Interviewer: The target is a bacterial ferredoxin, with this sequence: MAKGKNVKHIINKSWCKGCGICVHFCPKQVLELNSDEKAVAVRPEDCIACKLCELRCPDLAIQILVEEE

The starting antibody Fv, numbered sequentially along each chain, is: VH: QVQLVQSGGEVKKPGASVKVSCKASGYTFDDVTISWVRQAPGQGLEWMGWILPSTGAANYEQKFQGRVTMTTDTSTGTAYMELRSLTSDDTAVYYCARERPFTRRRPLTILLAVWGQGTTVTVSS VL: DIQLTQSPDSLAVSLGERATINCKSSQSLLLEYFGKNFLAWYQQKPGQPPKLLIYWASTRESGVPDRFSGSGSGTDFTLTISSLQAEDVAVYYCQQGFRLPYTFGGGTKVDIK

Designer: All the structures and outcomes here are computed predictions about the interface, not measurements.

Interviewer: Does the first mutation, VH Glu99Arg, tend to improve or spoil predicted binding?

Designer: It spoils it badly. VH Glu99, in CDR-H3, forms a salt bridge with target Arg56, and with arginine there the complex cannot be placed reliably. Trading an attraction for two facing positive charges is a likely cause. We keep the starting sequence as the working design.

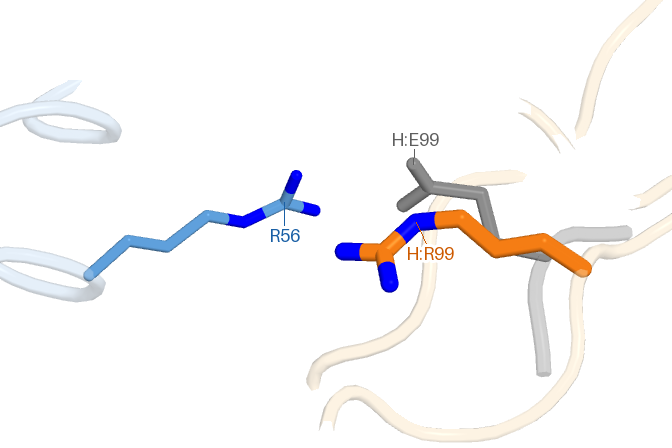
VH Glu99Arg laid onto the earlier pose, with the old side chain gray, the new one orange and target Arg56 blue. Only one of the repeated predictions is pictured each time, with dashes for its possible hydrogen bonds; the text goes by what most predictions agree on, which may be fewer bonds.

Interviewer: How does VL Gly97Arg rank against the working design?

Designer: Level in the predictions, so it is not kept. Glycine and arginine alike only graze target Phe25 from this CDR-L3 position. VH Ile110 gains contact with that ring, to no evident benefit.

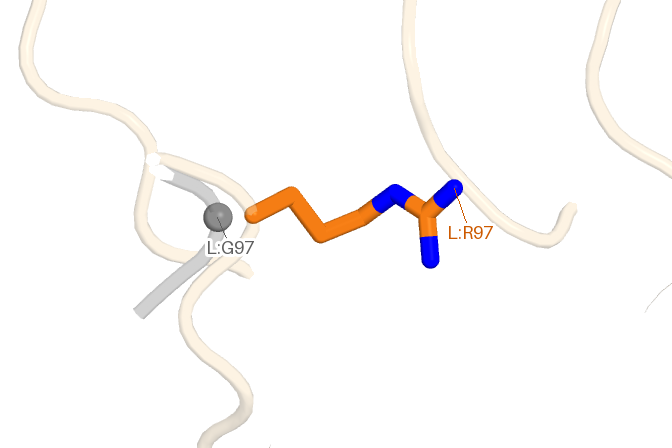
VL Gly97Arg, with no target residue near enough to draw.

Interviewer: Is VL Leu31His an improvement?

Designer: No, a predicted regression. The leucine, in CDR-L1, just brushes target Cys19 and Ile21. Histidine sits against Cys19 and hydrogen-bonds to its backbone, while VL Tyr33 and VL Phe34 add contacts. But VH Thr55 loses its hydrogen bond to the target Cys50 backbone and its contact with Lys51, and VH Pro107 leaves target Ile21. The light chain's gains seem to come at the heavy chain's expense.

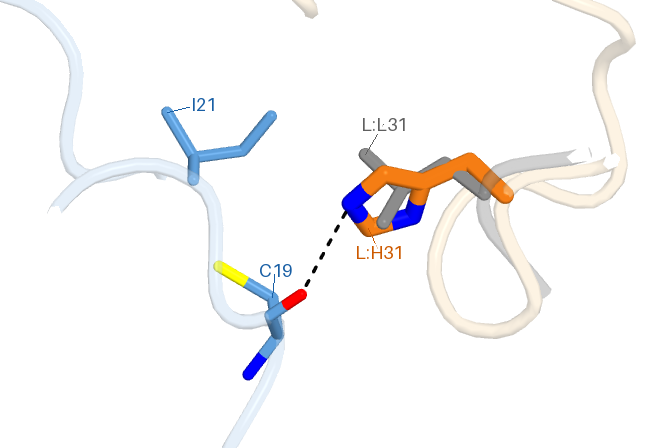
VL Leu31His by target Cys19 and Ile21, with the old binder laid onto the new pose.

Interviewer: Is VL Phe98Met expected to bind more tightly or more loosely?

Designer: About as well, so phenylalanine stays. Both residues rest against target His24 from CDR-L3, though the backbone hydrogen bond to it disappears with methionine. Apparently neither that bond nor the aromatic ring is essential here.

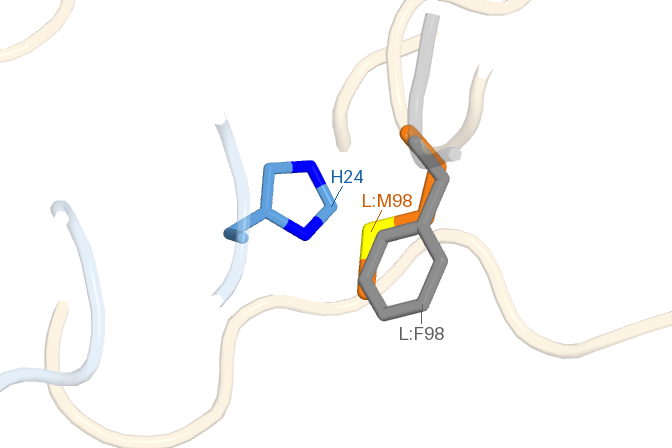
VL Phe98Met beside target His24.

Interviewer: Is VH Asp31Tyr tolerated without loss of affinity?

Designer: Yes, with predicted affinity unchanged, and it is not adopted. In CDR-H1, aspartate and tyrosine both lie against target Leu55. A ring might seem the better partner for leucine, but it finds no new contacts.

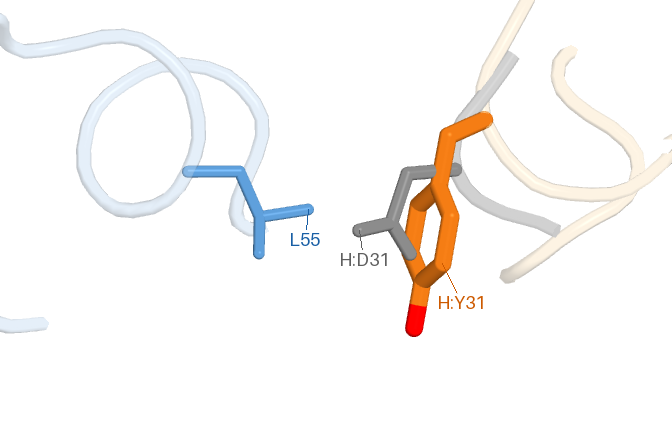
VH Asp31Tyr beside target Leu55.

Interviewer: Does VH Asn59Arg tend to help or harm binding?

Designer: It is predicted to do severe harm. The asparagine, in CDR-H2, rests on target Pro27, whereas the arginine variant has no dependable pose. The long, positive side chain may be crowded or repelled by nearby target Lys28, though that is conjecture.

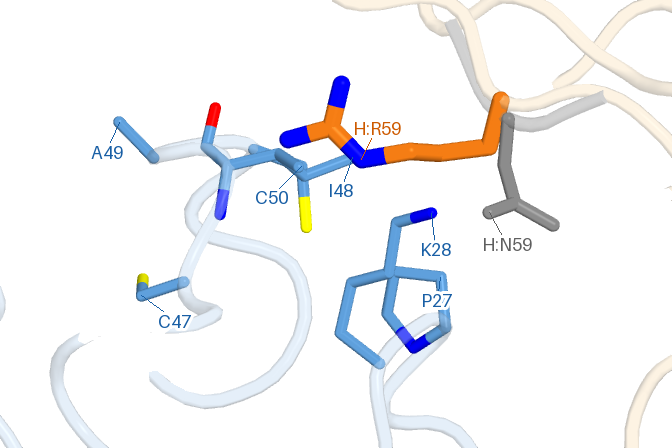
VH Asn59Arg laid onto the earlier pose, with target Pro27, Lys28, Cys47, Ile48, Ala49 and Cys50.

Interviewer: Where does VH Thr109Gly rank?

Designer: Alongside the working design in predicted binding, so threonine stays. Removing this CDR-H3 side chain gives up contact with target Arg56 and leaves only a faint touch on Phe25. A new hydrogen bond from VH Asn59 to target Lys28 may compensate.

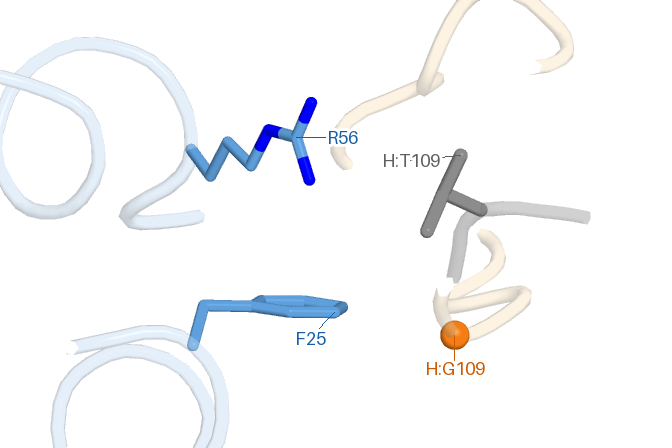
VH Thr109Gly with target Phe25 and Arg56.

Interviewer: Does VH Glu99Trp represent an improvement?

Designer: No, a large predicted regression. The salt bridge to target Arg56 is gone, and no trustworthy pose emerges. Tryptophan is neutral, so repulsion cannot be the whole story at this position. Losing the acid is what it shares with the arginine variant.

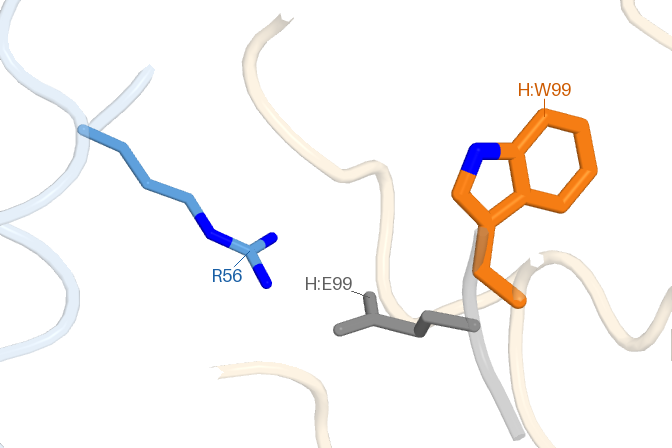
VH Glu99Trp laid onto the earlier pose, with target Arg56.

Interviewer: Does VL Tyr33Leu tighten or loosen binding?

Designer: Neither in the predictions, and we keep tyrosine. It covers target Gly18 and Cys19 from CDR-L1, while leucine reaches only Cys19. VH Leu108 gains target Phe25, as VH Asn59 leaves target Pro27 and VL Phe34 leaves target Cys19. The changes appear to balance.

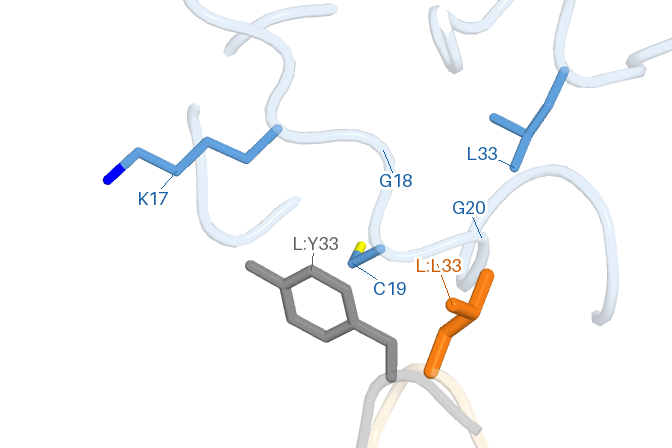
VL Tyr33Leu with target Lys17, Gly18, Cys19, Gly20 and Leu33.

Interviewer: Can the design take VL Tyr102Lys without losing affinity?

Designer: Yes, predicted affinity holds, but there is no gain to keep. Neither residue makes lasting contact with the target from this CDR-L3 position, which probably explains the tolerance. VL Tyr33 picks up target Lys17 with little consequence.

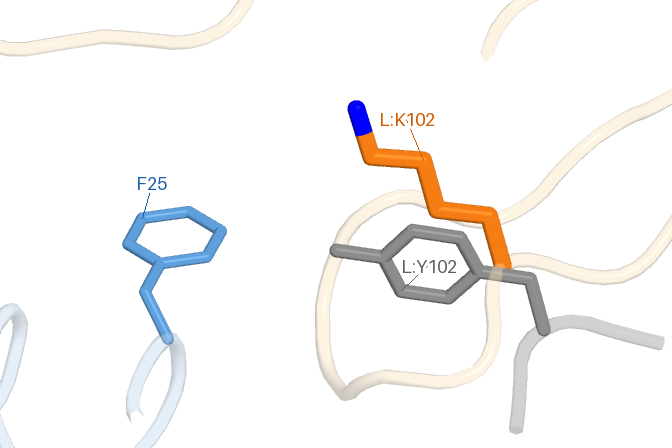
VL Tyr102Lys with target Phe25.

Interviewer: Does VL Arg99Asn tend to improve or spoil things?

Designer: It seems to do neither to predicted binding, so arginine remains. This CDR-L3 residue skims target His24 and Gln29, and asparagine skims only His24. There appears to be little to lose.

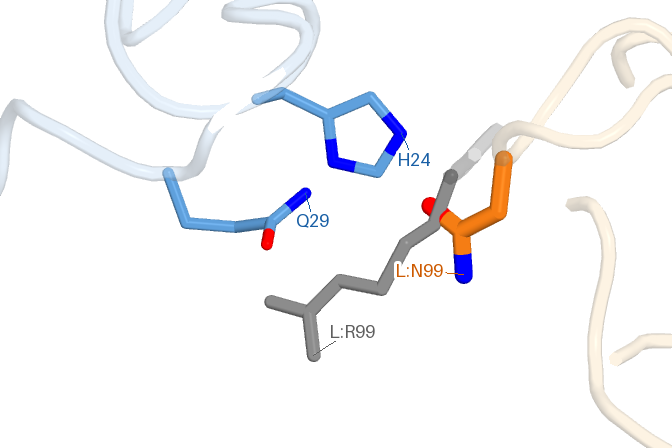
VL Arg99Asn with target His24 and Gln29.

Interviewer: How should VH Glu99Pro be ranked?

Designer: Below the working design in predicted binding. Again the salt bridge to target Arg56 is lost and the pose is uncertain. Proline may also constrain the backbone, but the common thread among positive, bulky and compact replacements is the missing carboxylate.

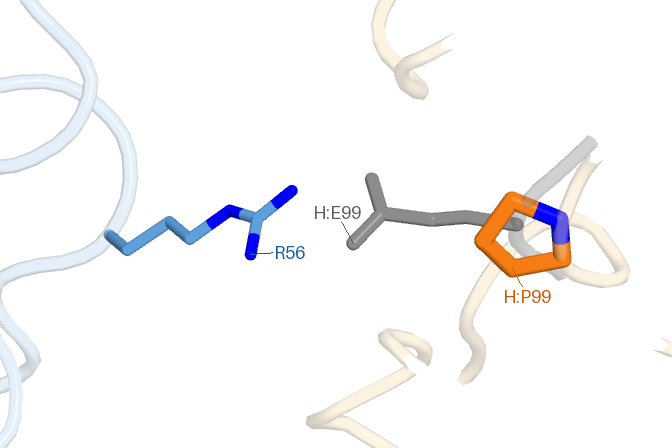
VH Glu99Pro laid onto the earlier pose, with target Arg56.

Interviewer: Is VH Ala58Lys a step forward?

Designer: No, predicted binding is neither better nor worse, and alanine stays. Either residue is only marginally in touch with target Ile48 from CDR-H2. Neighboring VH Asn59 loses target Pro27 at no clear cost, which suggests that the trouble with arginine there goes beyond losing this contact.

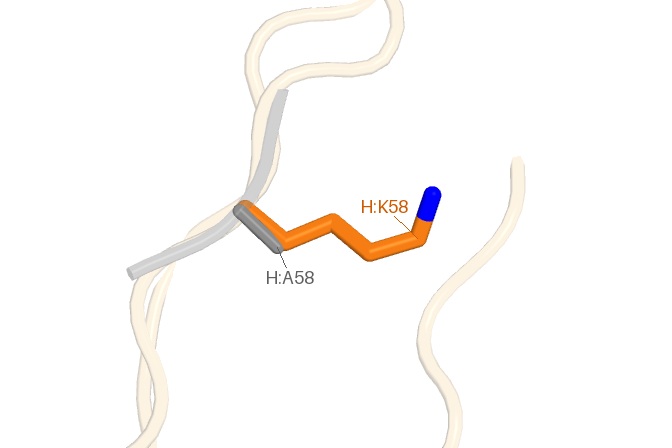
VH Ala58Lys, with no target residue within drawing range.

Interviewer: Does VL Leu31Phe bind more tightly or more loosely?

Designer: More tightly, by prediction, and it becomes the working design. Where leucine hardly reaches target Cys19 and Ile21, phenylalanine lies across Cys19, Gly20, Ile21, His24 and Phe25, where a loop meets a helix. VL Arg99 also settles against target His24. A broad, nonpolar ring probably fills space that leucine leaves open and that the smaller, polar histidine does not cover.

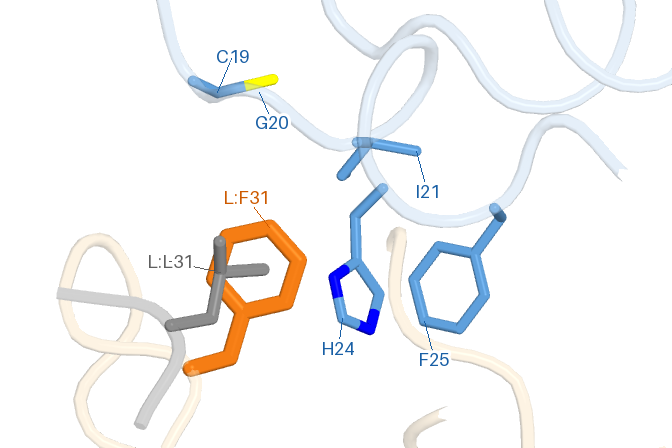
VL Leu31Phe with target Cys19, Gly20, Ile21, His24 and Phe25.

Interviewer: From that design, is VL Phe31Thr tolerated?

Designer: No, predicted affinity falls sharply, so phenylalanine stays. Threonine makes no stable contact with the patch the ring covers. VL Phe98 also loses its backbone hydrogen bond to target His24, VL Arg99 comes off that histidine, and VH Pro107 leaves target Pro58. The ring seems to steady the surrounding interface too.

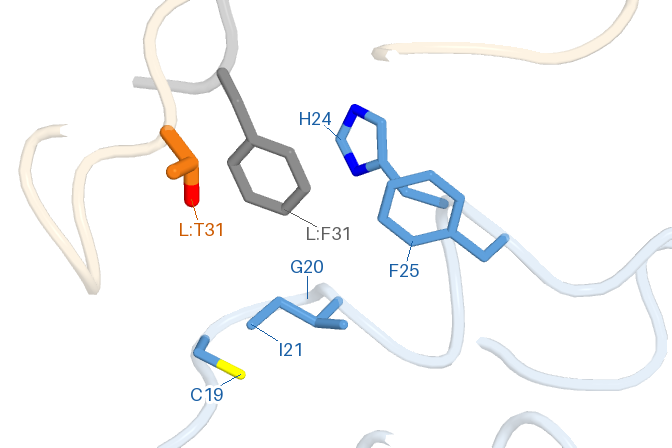
VL Phe31Thr with target Cys19, Gly20, Ile21, His24 and Phe25.

Interviewer: Does VL Phe38Leu tend to strengthen or weaken binding?

Designer: It strengthens predicted binding and joins VL Phe31 in the working design. Leucine preserves this CDR-L1 position's contact with target Phe25, and VH Leu108 now reaches that ring too. Meanwhile, VH Phe102 leaves target Leu55, and VH Pro107 leaves target Ile21 and Pro58. The smaller side chain may allow a snugger fit around target Phe25, but the contacts alone do not explain the gain.

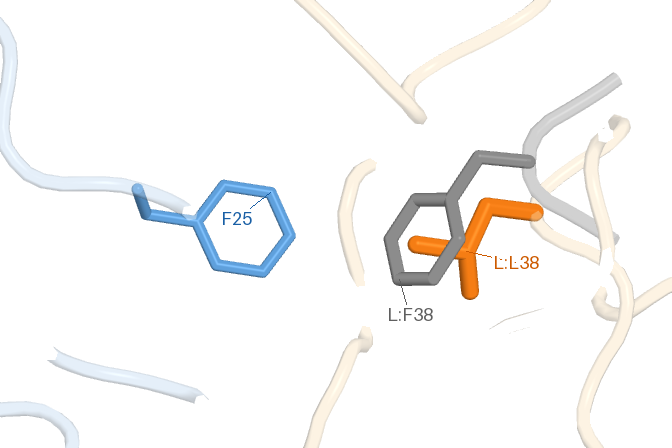
VL Phe38Leu beside target Phe25.

Interviewer: Where does VH Phe102Leu stand against this working design?

Designer: Below it in the predictions, so it is set aside. From CDR-H3, phenylalanine spans target Ile21 and Arg56, while leucine keeps only Arg56. VH Pro107 regains target Ile21, apparently without making up the loss. The ring's reach and flat face probably suit lying between a hydrophobic residue and an arginine.

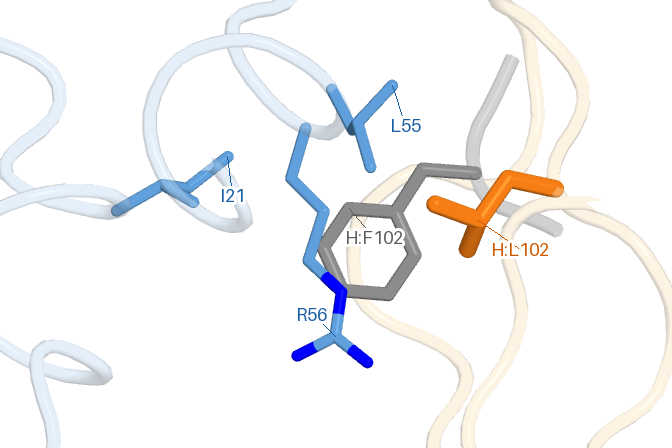
VH Phe102Leu with target Ile21, Leu55 and Arg56.

Interviewer: Is VH Leu108Pro an improvement?

Designer: No, a predicted regression, so leucine stays. Proline keeps this CDR-H3 position's contacts with target Ile21 and Phe25 and adds Arg56. VH Phe102 regains target Leu55, and VH Arg104 hydrogen-bonds to the target Cys57 backbone. Yet VL Phe31 loses target Phe25. Proline may reshape the loop and disturb packing that matters more than the additions.

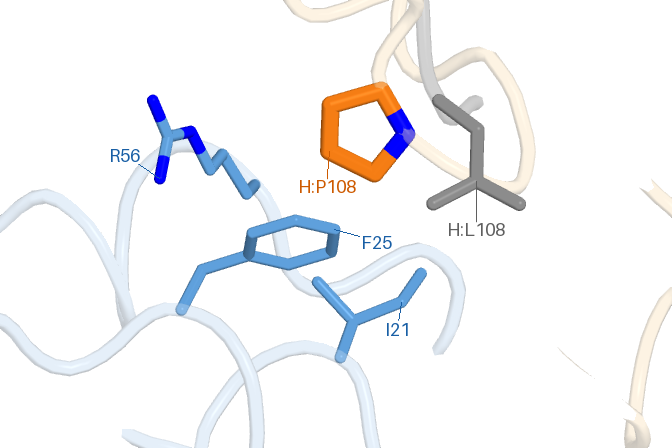
VH Leu108Pro with target Ile21, Phe25 and Arg56.

Interviewer: Which design comes out best overall?

Designer: The one carrying VL Leu31Phe/Phe38Leu. It is predicted to bind far better than the start, with moderate confidence in the modelled interface. Its sequence is: VH: QVQLVQSGGEVKKPGASVKVSCKASGYTFDDVTISWVRQAPGQGLEWMGWILPSTGAANYEQKFQGRVTMTTDTSTGTAYMELRSLTSDDTAVYYCARERPFTRRRPLTILLAVWGQGTTVTVSS VL: DIQLTQSPDSLAVSLGERATINCKSSQSLLFEYFGKNLLAWYQQKPGQPPKLLIYWASTRESGVPDRFSGSGSGTDFTLTISSLQAEDVAVYYCQQGFRLPYTFGGGTKVDIK

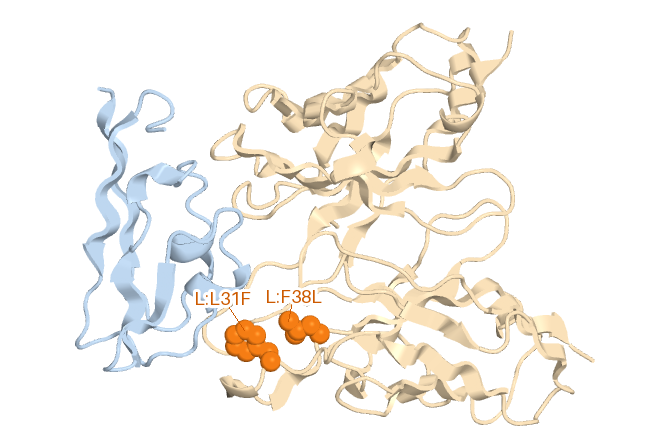
The final complex, with the target pale blue, the binder pale orange and the side chains that differ from the start as orange spheres.

Interviewer: What does this target want from a binder?

Designer: The predictions favor an acid facing target Arg56, supplied by VH Glu99, and well-fitted nonpolar packing around target Ile21, His24 and Phe25. That means phenylalanine at VL 31 and VH 102, and leucine at VL 38 and VH 108. Size has to suit the site, since swapping phenylalanine for leucine helps at VL 38 and hurts at VH 102.

CDR-H2 holds another patch, around target Cys50, Lys51 and Leu52, where the VH Thr55 hydrogen bond looks worth preserving, although no trial isolates it. Peripheral positions such as VH 58, VL 97 and VL 102 accept the substitutions tried but gain nothing.

The predictions argue against replacing VH Glu99, and against arginine at VH 59, histidine or threonine at VL 31, and proline at VH 108. They also warn against chasing extra contacts at the expense of those already holding the target.